# Exploring a nanobody interface with glycine cleavage system H protein

The target is glycine cleavage system H protein: MSRYFTEDHEWVDVDGDIGTVGISEYAQSQLGDIVFVDVPEDGKALSKGDEAAVVESVKAASDVYSPVSGNVLEGNSQLADDPSLVNSDAEGEGWFFKITLSDPSELETLMDETAYEAFVAKL

The starting nanobody, numbered sequentially along its chain, is: QLQLVESGGGLVQAGGSMRLSCAASRNIHIQGMGWHRQAPGKQRELVAKIHRENTKYADSVKGRFTISRDNTKNTVYLQMNSLKVEDTAVYYCAAKLPLESDYYWGQGTQVTVSS

Here is the predicted structure of the unmutated complex.
Amino acid sequence: MSRYFTEDHEWVDVDGDIGTVGISEYAQSQLGDIVFVDVPEDGKALSKGDEAAVVESVKAASDVYSPVSGNVLEGNSQLADDPSLVNSDAEGEGWFFKITLSDPSELETLMDETAYEAFVAKL
Amino acid sequence: QLQLVESGGGLVQAGGSMRLSCAASRNIHIQGMGWHRQAPGKQRELVAKIHRENTKYADSVKGRFTISRDNTKNTVYLQMNSLKVEDTAVYYCAAKLPLESDYYWGQGTQVTVSS
């Protein structure tokens, strides 16, 4: 399992041809208390960089863009009942959706964990 | 605070071309940039936007306008070809930072297309 990050603070964990997507610990810390998450429907086709989800906090609403191309396998149904899971476990149980990757080569354009930590340190 | 500075506007005859530029005042990560316009008596409307490699255009400008971005300079451009009198407006640069709802706006630059 490998984790990659975007400059917009999305992460994707890749296991085979399935990616799990969420927002980083940094992103949730900057947003504050999460009150609503809108995840994509099963089967939705996404291209890399498409608007895939919305996360709303008491301070802001932000789009979540897909880091990869593919078809949505499922959204995290827990977030409708408990959006604060994004705050408490952003990079674990707070995942937003799973996607079947259509172009694994797109991962080469993303940051690994070390590169992302360096990117965030400059912010 | 982020400031956006537009340049390149002015007077042009119908059928002509013009290129707008917008530079951000800070070298920070900007999620997306774009152009909106407002004609006299009308509401501000999206013209074009770019996020990473993804572009979107208003139907009225497709095929005539091209948005591009130089991330090394935090600068966005709008190439406007085959200009029409209807394109006359104040053009505003917009930028969005990650994790924020609101856009940052430039002061606007006037584009006037004469027949």
């Amino acid at each position: 399992m490998s984790r990659y990050f975007t400059e917009d603070h999305e992460w994707v964990d890749v296991d085979g041809d399935i990616g799990t997507v969420g927002i980083s610990e940094y992103a949730q810390s900057q947003l504050g208390d999460i009150v609503f998450v809108d995840v994509p429907e099963d089967g939705k086709a996404l291209s890399k960089g498409d608007e895939a989800a919305v996360v709303e906090s008491v301070k802001a609403a932000s789009d979540v863009y897909s880091p990869v191309s593919g078809n949505v396998l499922e959204g995290n149904s827990q977030l409708a009942d408990d959006p604060s899971l994004v705050n408490s476990d952003a990079e674990g149980e707070g995942w937003f959706f799973k996607i079947t990757l259509s172009d694994p080569s797109e991962l080469e354009t993303l940051m690994d964990e070390t590169a992302y930590e360096a990117f965030v340190a400059k912010l | 605070q982020l400031q956006l500075v537009e340049s390149g506007g002015g007077l042009v005859q119908a059928g002509g071309s013009m290129r707008l530029s917008c530079a951000a005042s800070r070298n920070i990560h900007i999620q997306g940039m774009g152009w909106h316009r407002q004609a006299p008596g009308k509401q501000r409307e999206l013209v074009a936007k770019i996020h990473r490699e993804n572009t979107k255009y208003a139907d009225s400008v497709k095929g005539r306008f091209t948005i591009s971005r130089d991330n090394t300079k935090n600068t966005v451009y709008l190439q406007m070809n085959s200009l029409k009198v209807e394109d006359t407006a104040v053009y505003y640069c917009a930028a969005k930072l990650p994790l924020e709802s609101d856009y940052y706006w430039g002061q606007g630059t006037q584009v006037t297309v004469s027949s």

All structures here are predictions, and every verdict on binding is computed from them rather than measured.

## 1. p.Ser101Asn

What happens when Ser101, in the binder's CDR3 loop, becomes a longer asparagine?

Result: The modelled interface deteriorates, so the starting sequence remains the best design so far. Ser101 hydrogen-bonds to the backbone of target Ala61, whereas Asn101 only grazes target Ala60 and Ala61. Asparagine is also polar, but in these surroundings it seems poorly placed to replace the bond.

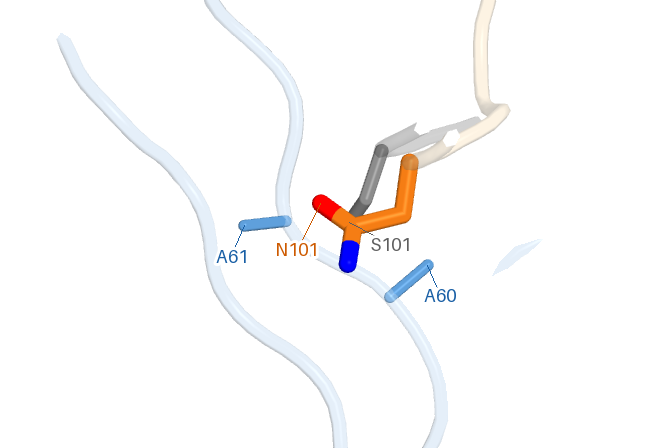
Close-up of p.Ser101Asn, with the old side chain in gray, the new one in orange, and target Ala60 and Ala61 in blue. Throughout, dashed lines are the polar contacts of just the one model drawn; the discussion ignores those that don't recur across predictions.

## 2. p.His29Ile

How does hydrophobic isoleucine fare in place of His29 in CDR1?

Result: This candidate is expected to be a weaker binder and is dropped. His29 hydrogen-bonds to target Glu7 and Asp8, which an isoleucine side chain cannot do. These acidic neighbours may favor a polar residue, although the candidate cannot be placed reliably on the target.

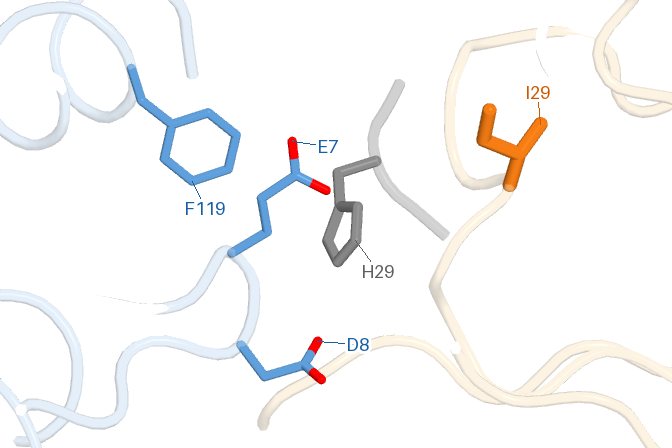
The p.His29Ile variant is laid onto the earlier design's pose beside target Glu7, Asp8 and Phe119.

## 3. p.His29Asn, p.Gln31Arg, p.Asn54Ile and p.Lys56Asn

What comes of changing positions 29 and 31 in CDR1 together with 54 and 56 in CDR2?

Result: The modelled interaction gets much weaker, and the set is discarded. Beforehand, His29 bonds to target Glu7 and Asp8, Gln31 rests against target Asp8 and Tyr65, and Asn54 meets target Gly49, while Lys56 has no lasting partner. The new binding arrangement is uncertain, and no single mutation can be blamed.

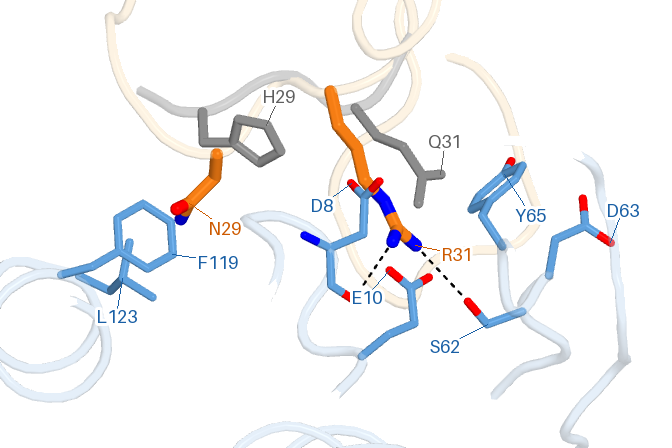
The mutations p.Gln31Arg and p.His29Asn appear with target residues including Asp8, Tyr65 and Phe119.

## 4. p.Gln31Arg, p.Arg52Tyr, p.Asn54Ser and p.Ser101Glu

How does the design respond when charges change in all three CDR loops?

Result: The modelled interface deteriorates, and these mutations are left behind. Binder Arg52 forms salt bridges with target Asp8 and Glu10 and a hydrogen bond to Thr6, but Tyr52 lies against target Lys48 and Gly49 instead. Glu101 gives up the bond to target Ala61, and binder His29 loses its hydrogen bonds too. New contacts, including a salt bridge from Arg31 to target Glu7 and a hydrogen bond from Ser54 to target Asp50, apparently do not compensate.

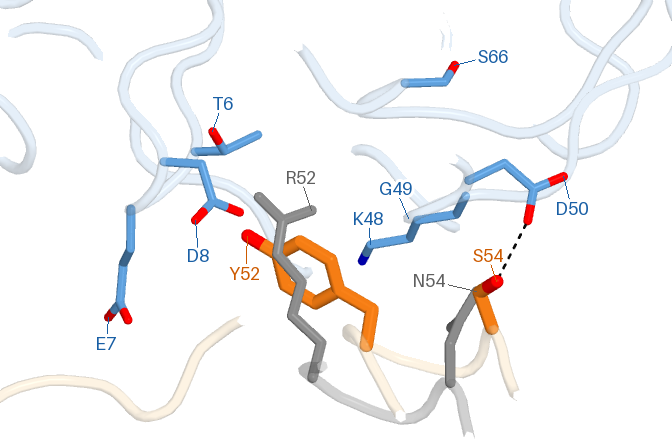
The mutations p.Arg52Tyr and p.Asn54Ser appear with target residues including Thr6, Asp8, Lys48, Gly49 and Asp50.

## 5. p.Ser101Phe

What does an aromatic ring do at position 101 of CDR3?

Result: The modelled interaction gets weaker, so serine stays. Phe101 leans on target Ala60, and binder Leu99 gains contact with target Tyr26, but the hydrogen bond to target Ala61 disappears. Extra packing seems a poor substitute for a polar bond to this stretch of backbone.

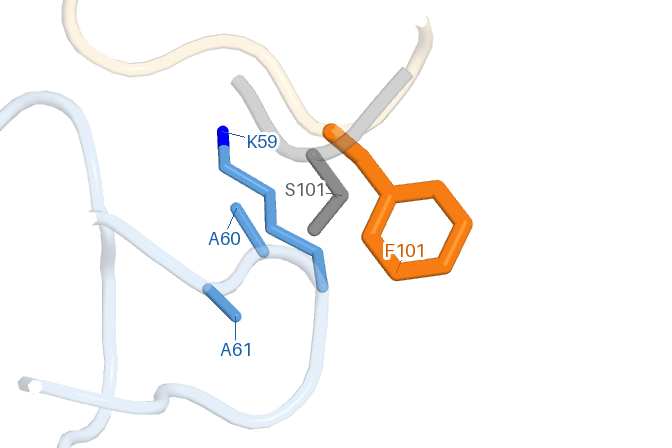
Target Lys59, Ala60 and Ala61 are drawn around p.Ser101Phe.

## 6. p.Glu53Asp, p.Asn54Ile, p.Glu100Ser and p.Ser101Asn

What follows when neighbouring pairs change in both CDR2 and CDR3?

Result: The modelled interface improves, and this candidate becomes the best design so far. The backbone of Asn101 hydrogen-bonds with that of target Ala61, and the residue also rests on target Ser62 and bonds to the backbone of Asp63. Binder Asp53 gains a salt bridge to target Lys48, and binder Lys96 a hydrogen bond to target Tyr65. Ile54 keeps the contact with target Gly49, Ser100 remains peripheral, and binder His29 loses its bonds to target Glu7 and Asp8.

Asn101 is unfavorable alone in candidate 1, so its fit appears to depend on its companions. A smaller neighbour at position 100 might let the loop settle, but the contributions are not separated here.

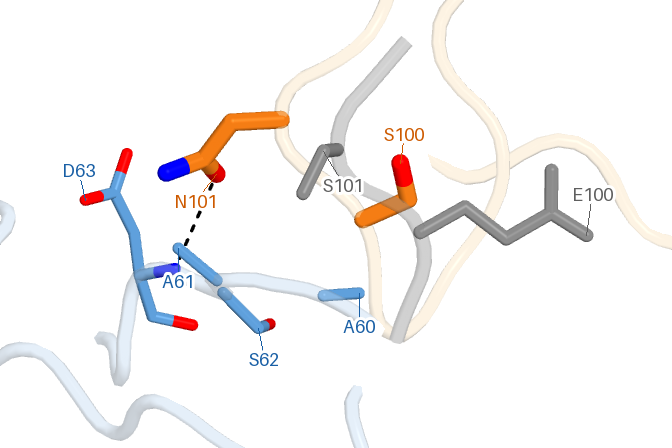
The mutations p.Ser101Asn and p.Glu100Ser are shown with target Ala60, Ala61, Ser62 and Asp63.

## 7. p.Arg52Gly

What is the effect of removing the side chain of Arg52 in CDR2?

Result: The modelled interface holds about level, and arginine is retained. Glycine loses the salt bridges to target Asp8 and Glu10 and the hydrogen bond to Thr6, with no stable replacement. The contacts do not explain why this costs so little, and they show that a well-connected residue can be dispensable.

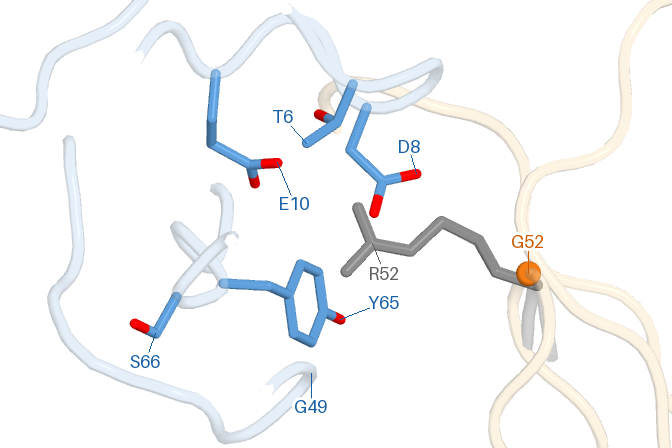
The p.Arg52Gly site is shown with target residues including Thr6, Asp8 and Glu10.

## 8. p.Gly32Glu

What if Gly32 in CDR1 acquires an acidic side chain?

Result: The candidate is expected to be a stronger binder, and Glu32 is carried forward. Neither residue touches the target consistently, so direct contacts offer no explanation. An effect on loop shape or charge distribution is possible.

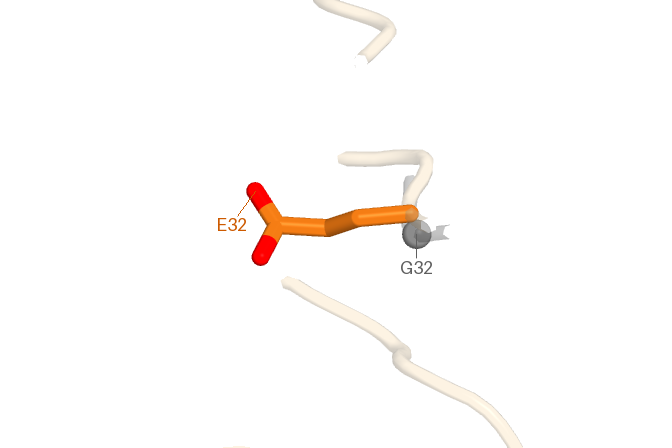
Close-up of p.Gly32Glu, with no target residue near enough to be drawn.

## 9. p.Lys56Asn

How does neutral asparagine compare with positively charged Lys56 in CDR2?

Result: The modelled interaction is essentially unchanged, and lysine stays. Neither side chain has a regular partner on the target. This suggests that the mutation is not the main problem in candidate 3, although the surrounding sequence differs.

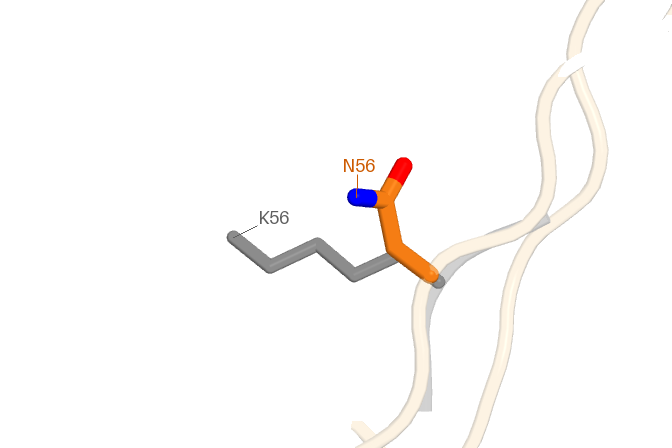
Close-up of p.Lys56Asn, with no target residue within drawing distance.

## 10. p.Asn101Ile

What happens when Asn101 in CDR3 becomes isoleucine, similar in size but nonpolar?

Result: A weaker binder is expected, so asparagine is kept. Ile101 preserves the backbone pairing with target Ala61 and the contact with Ser62, but loses the hydrogen bonding to target Asp63 and its backbone. The amide of Asn101 therefore appears useful in this version of the loop.

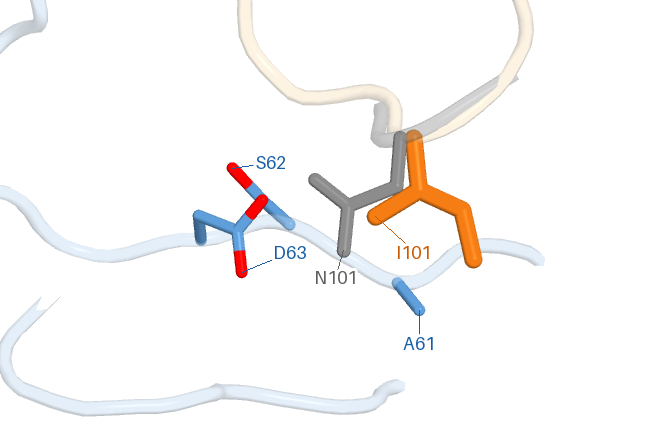
Target Ala61, Ser62 and Asp63 are drawn beside p.Asn101Ile.

## 11. p.Ser100Arg

How does long, positively charged arginine fare at position 100 of CDR3?

Result: The modelled interface deteriorates, and the mutation is dropped. Like serine, arginine only brushes target Ala61 and Ser62, but neighbouring binder Asn101 loses a hydrogen bond to target Asp63. The cost may be indirect, arising from how the loop sits.

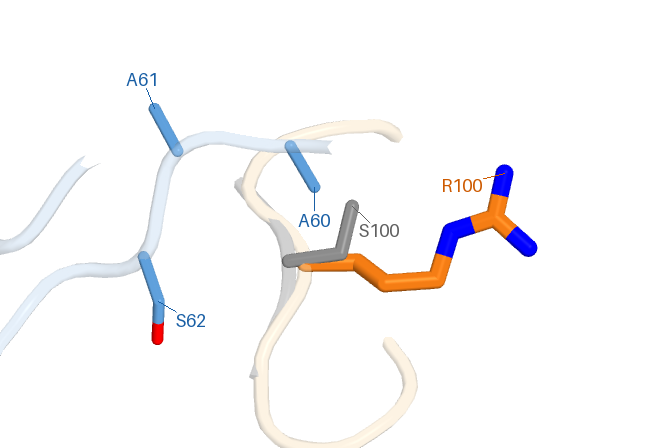
The p.Ser100Arg site is shown with target Ala60, Ala61 and Ser62.

## 12. p.Asp53Glu

What comes of returning position 53 in CDR2 to its original, longer glutamate?

Result: Predicted binding stays about the same, and Asp53 remains. Either acid forms a salt bridge with target Lys48, so the difference in length seems unimportant here.

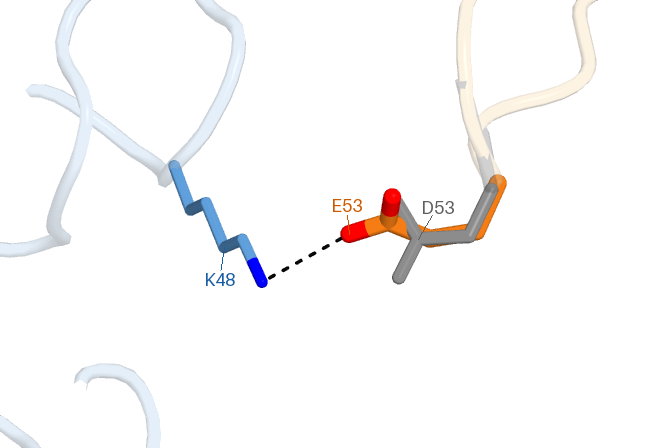
Target Lys48 is drawn beside p.Asp53Glu.

## 13. p.Leu99Lys

What does a positive charge do in place of Leu99 in CDR3?

Result: The modelled interaction gets far weaker, and leucine stays. Leu99 nestles against target His9, Ala27, Gln30 and Leu31, a largely helical patch, while the lysine candidate has no dependable placement. Burying a charge where a hydrophobic side chain fits is probably costly.

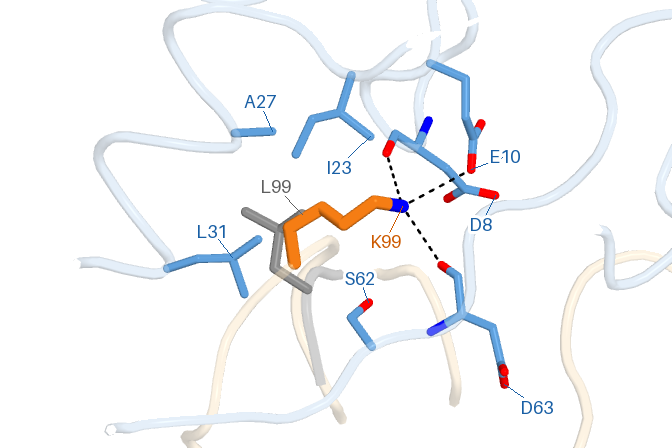
The p.Leu99Lys site appears with target residues including Ile23, Ala27 and Leu31.

## 14. p.Leu99Ile

And what if the same leucine becomes its isomer, isoleucine?

Result: The modelled interface deteriorates sharply, and the candidate is set aside. Ile99 still meets target His9, Ala27, Gln30 and Leu31, so the contact partners alone do not explain the loss. Isoleucine branches closer to the backbone, which suggests that shape matters here as well as hydrophobicity.

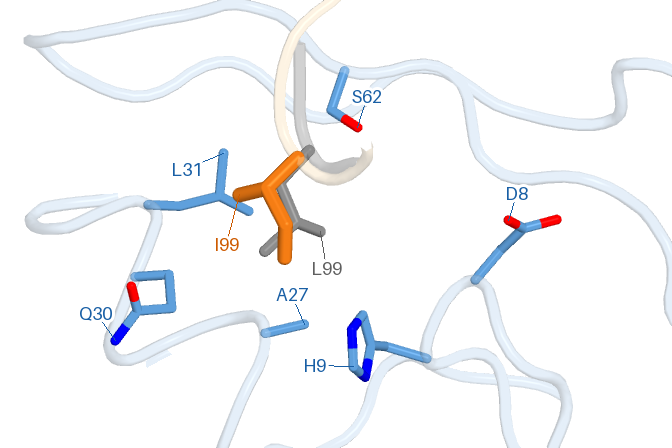
The p.Leu99Ile site appears with target residues including His9, Ala27, Gln30 and Leu31.

## 15. p.Ser100Val

How does compact, branched valine compare with Ser100 in CDR3?

Result: This candidate is expected to be a much weaker binder, so serine is retained. Its light touch on target Ala60, Ala61 and Ser62 fades with valine. Farther away, binder His51 stops packing against target Asp8, Asp53 loses its salt bridge to target Lys48, and Lys96 loses its bond to target Tyr65, although His29 regains a bond to target Asp8. Such scattered changes suggest that valine shifts how the whole nanobody sits.

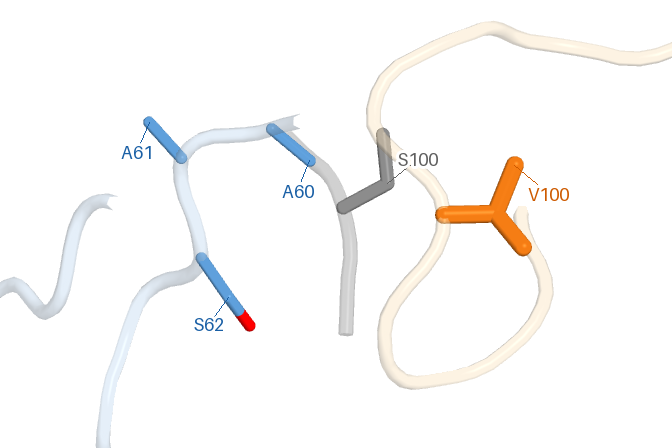
Target Ala60, Ala61 and Ser62 are drawn with p.Ser100Val.

## 16. p.Asp53Gly, p.Ile54Arg, p.Leu99Ile and p.Asn101Thr

What happens when CDR2 becomes more positive while CDR3 takes on isoleucine and threonine?

Result: The modelled interaction gets much weaker, and none of these mutations is kept. They replace binder residues that meet target Lys48 and Gly49, the helical patch, and the strand from Ala61 to Asp63. No trustworthy binding arrangement emerges. Candidate 14 shows that p.Leu99Ile alone can cause a large predicted loss, but the roles of the others are unresolved.

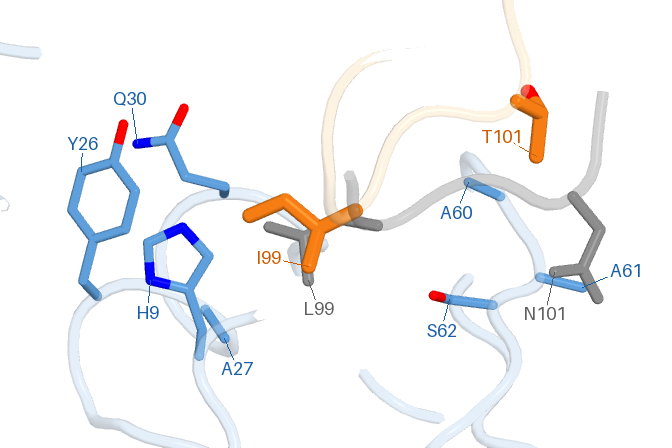
The mutations p.Leu99Ile and p.Asn101Thr appear with target residues including His9, Ala27, Gln30 and Ala61.

## 17. p.His29Asp

What is the effect of a short, acidic aspartate at position 29 of CDR1?

Result: The modelled interaction gets stronger, and Asp29 joins the best design so far. His29 lies against target Glu7, Phe119 and Leu123, whereas Asp29 touches only Leu123. Binder Arg52 trades its packing on target Thr6 for contact with Glu7 and a hydrogen bond to that residue's backbone, while binder Asp53 loses its salt bridge to target Lys48. The benefit may come from this rearrangement, since aspartate's own contacts do not account for it.

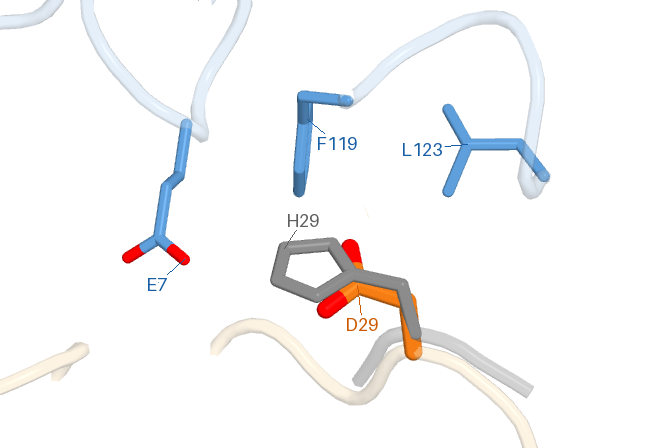
The p.His29Asp site is shown with target Glu7, Phe119 and Leu123.

## 18. p.Gln31Arg

How does arginine fare at position 31 of CDR1 when introduced alone?

Result: The modelled interface deteriorates, and glutamine stays. Gln31 rests against target Asp8 and hydrogen-bonds to it. Arg31 forms a salt bridge there, bonds to target Ser62 and lies against target Tyr65, but binder Lys96 loses its hydrogen bond to that tyrosine. The larger, positive side chain may crowd or repel the lysine.

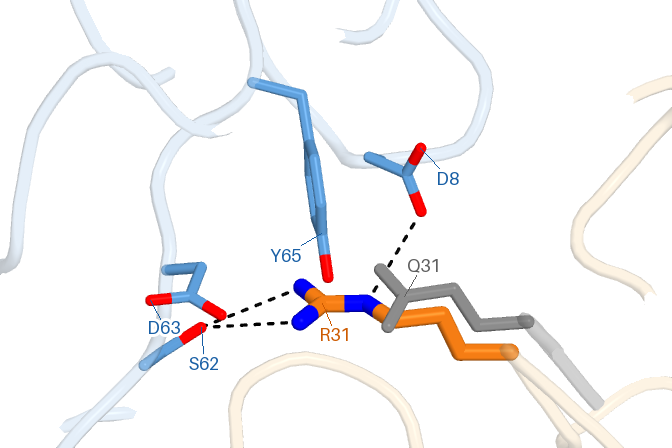
Target Asp8, Ser62, Asp63 and Tyr65 are drawn around p.Gln31Arg.

## The final design

The best design overall is candidate 17: QLQLVESGGGLVQAGGSMRLSCAASRNIDIQEMGWHRQAPGKQRELVAKIHRDITKYADSVKGRFTISRDNTKNTVYLQMNSLKVEDTAVYYCAAKLPLSNDYYWGQGTQVTVSS

It carries p.His29Asp, p.Gly32Glu, p.Glu53Asp, p.Asn54Ile, p.Glu100Ser and p.Ser101Asn. Its interface is predicted with confidence, and it is expected to be a much stronger binder than the starting nanobody.

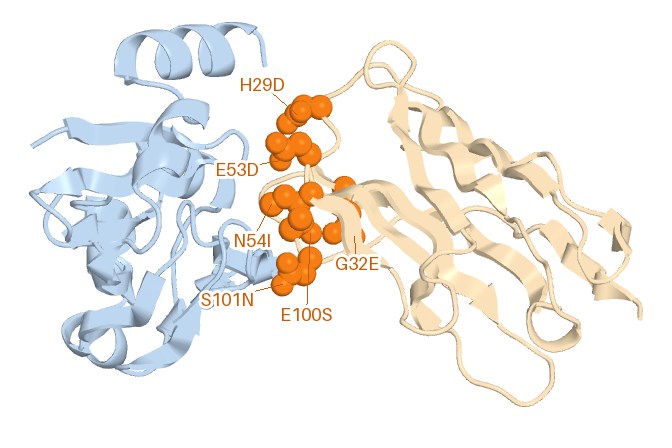
The whole final complex is shown with the target in pale blue, the binder in pale orange, and the side chains that differ from the start as orange spheres.

## What this target wants from a binder

The predictions are most demanding in CDR3. They favor leucine at 99 against target His9, Ala27, Gln30 and Leu31, and a small, polar serine at 100. In that loop they favor asparagine at 101, pairing with the backbone of target Ala61 and hydrogen-bonding to Asp63.

Around target Asp8 and Tyr65, the favored design makes polar contacts through binder Gln31, His51, Arg52 and Lys96. His51 and Lys96 are never mutated, and Arg52 is dispensable where it is tested alone. The predictions also favor aspartate at binder position 29 and glutamate at 32, for less evident reasons, and accept either acid at 53.

They argue most strongly against lysine or isoleucine at 99 and valine at 100, and also against arginine at 31 or 100 and the hydrophobic replacements tried at 29 and 101.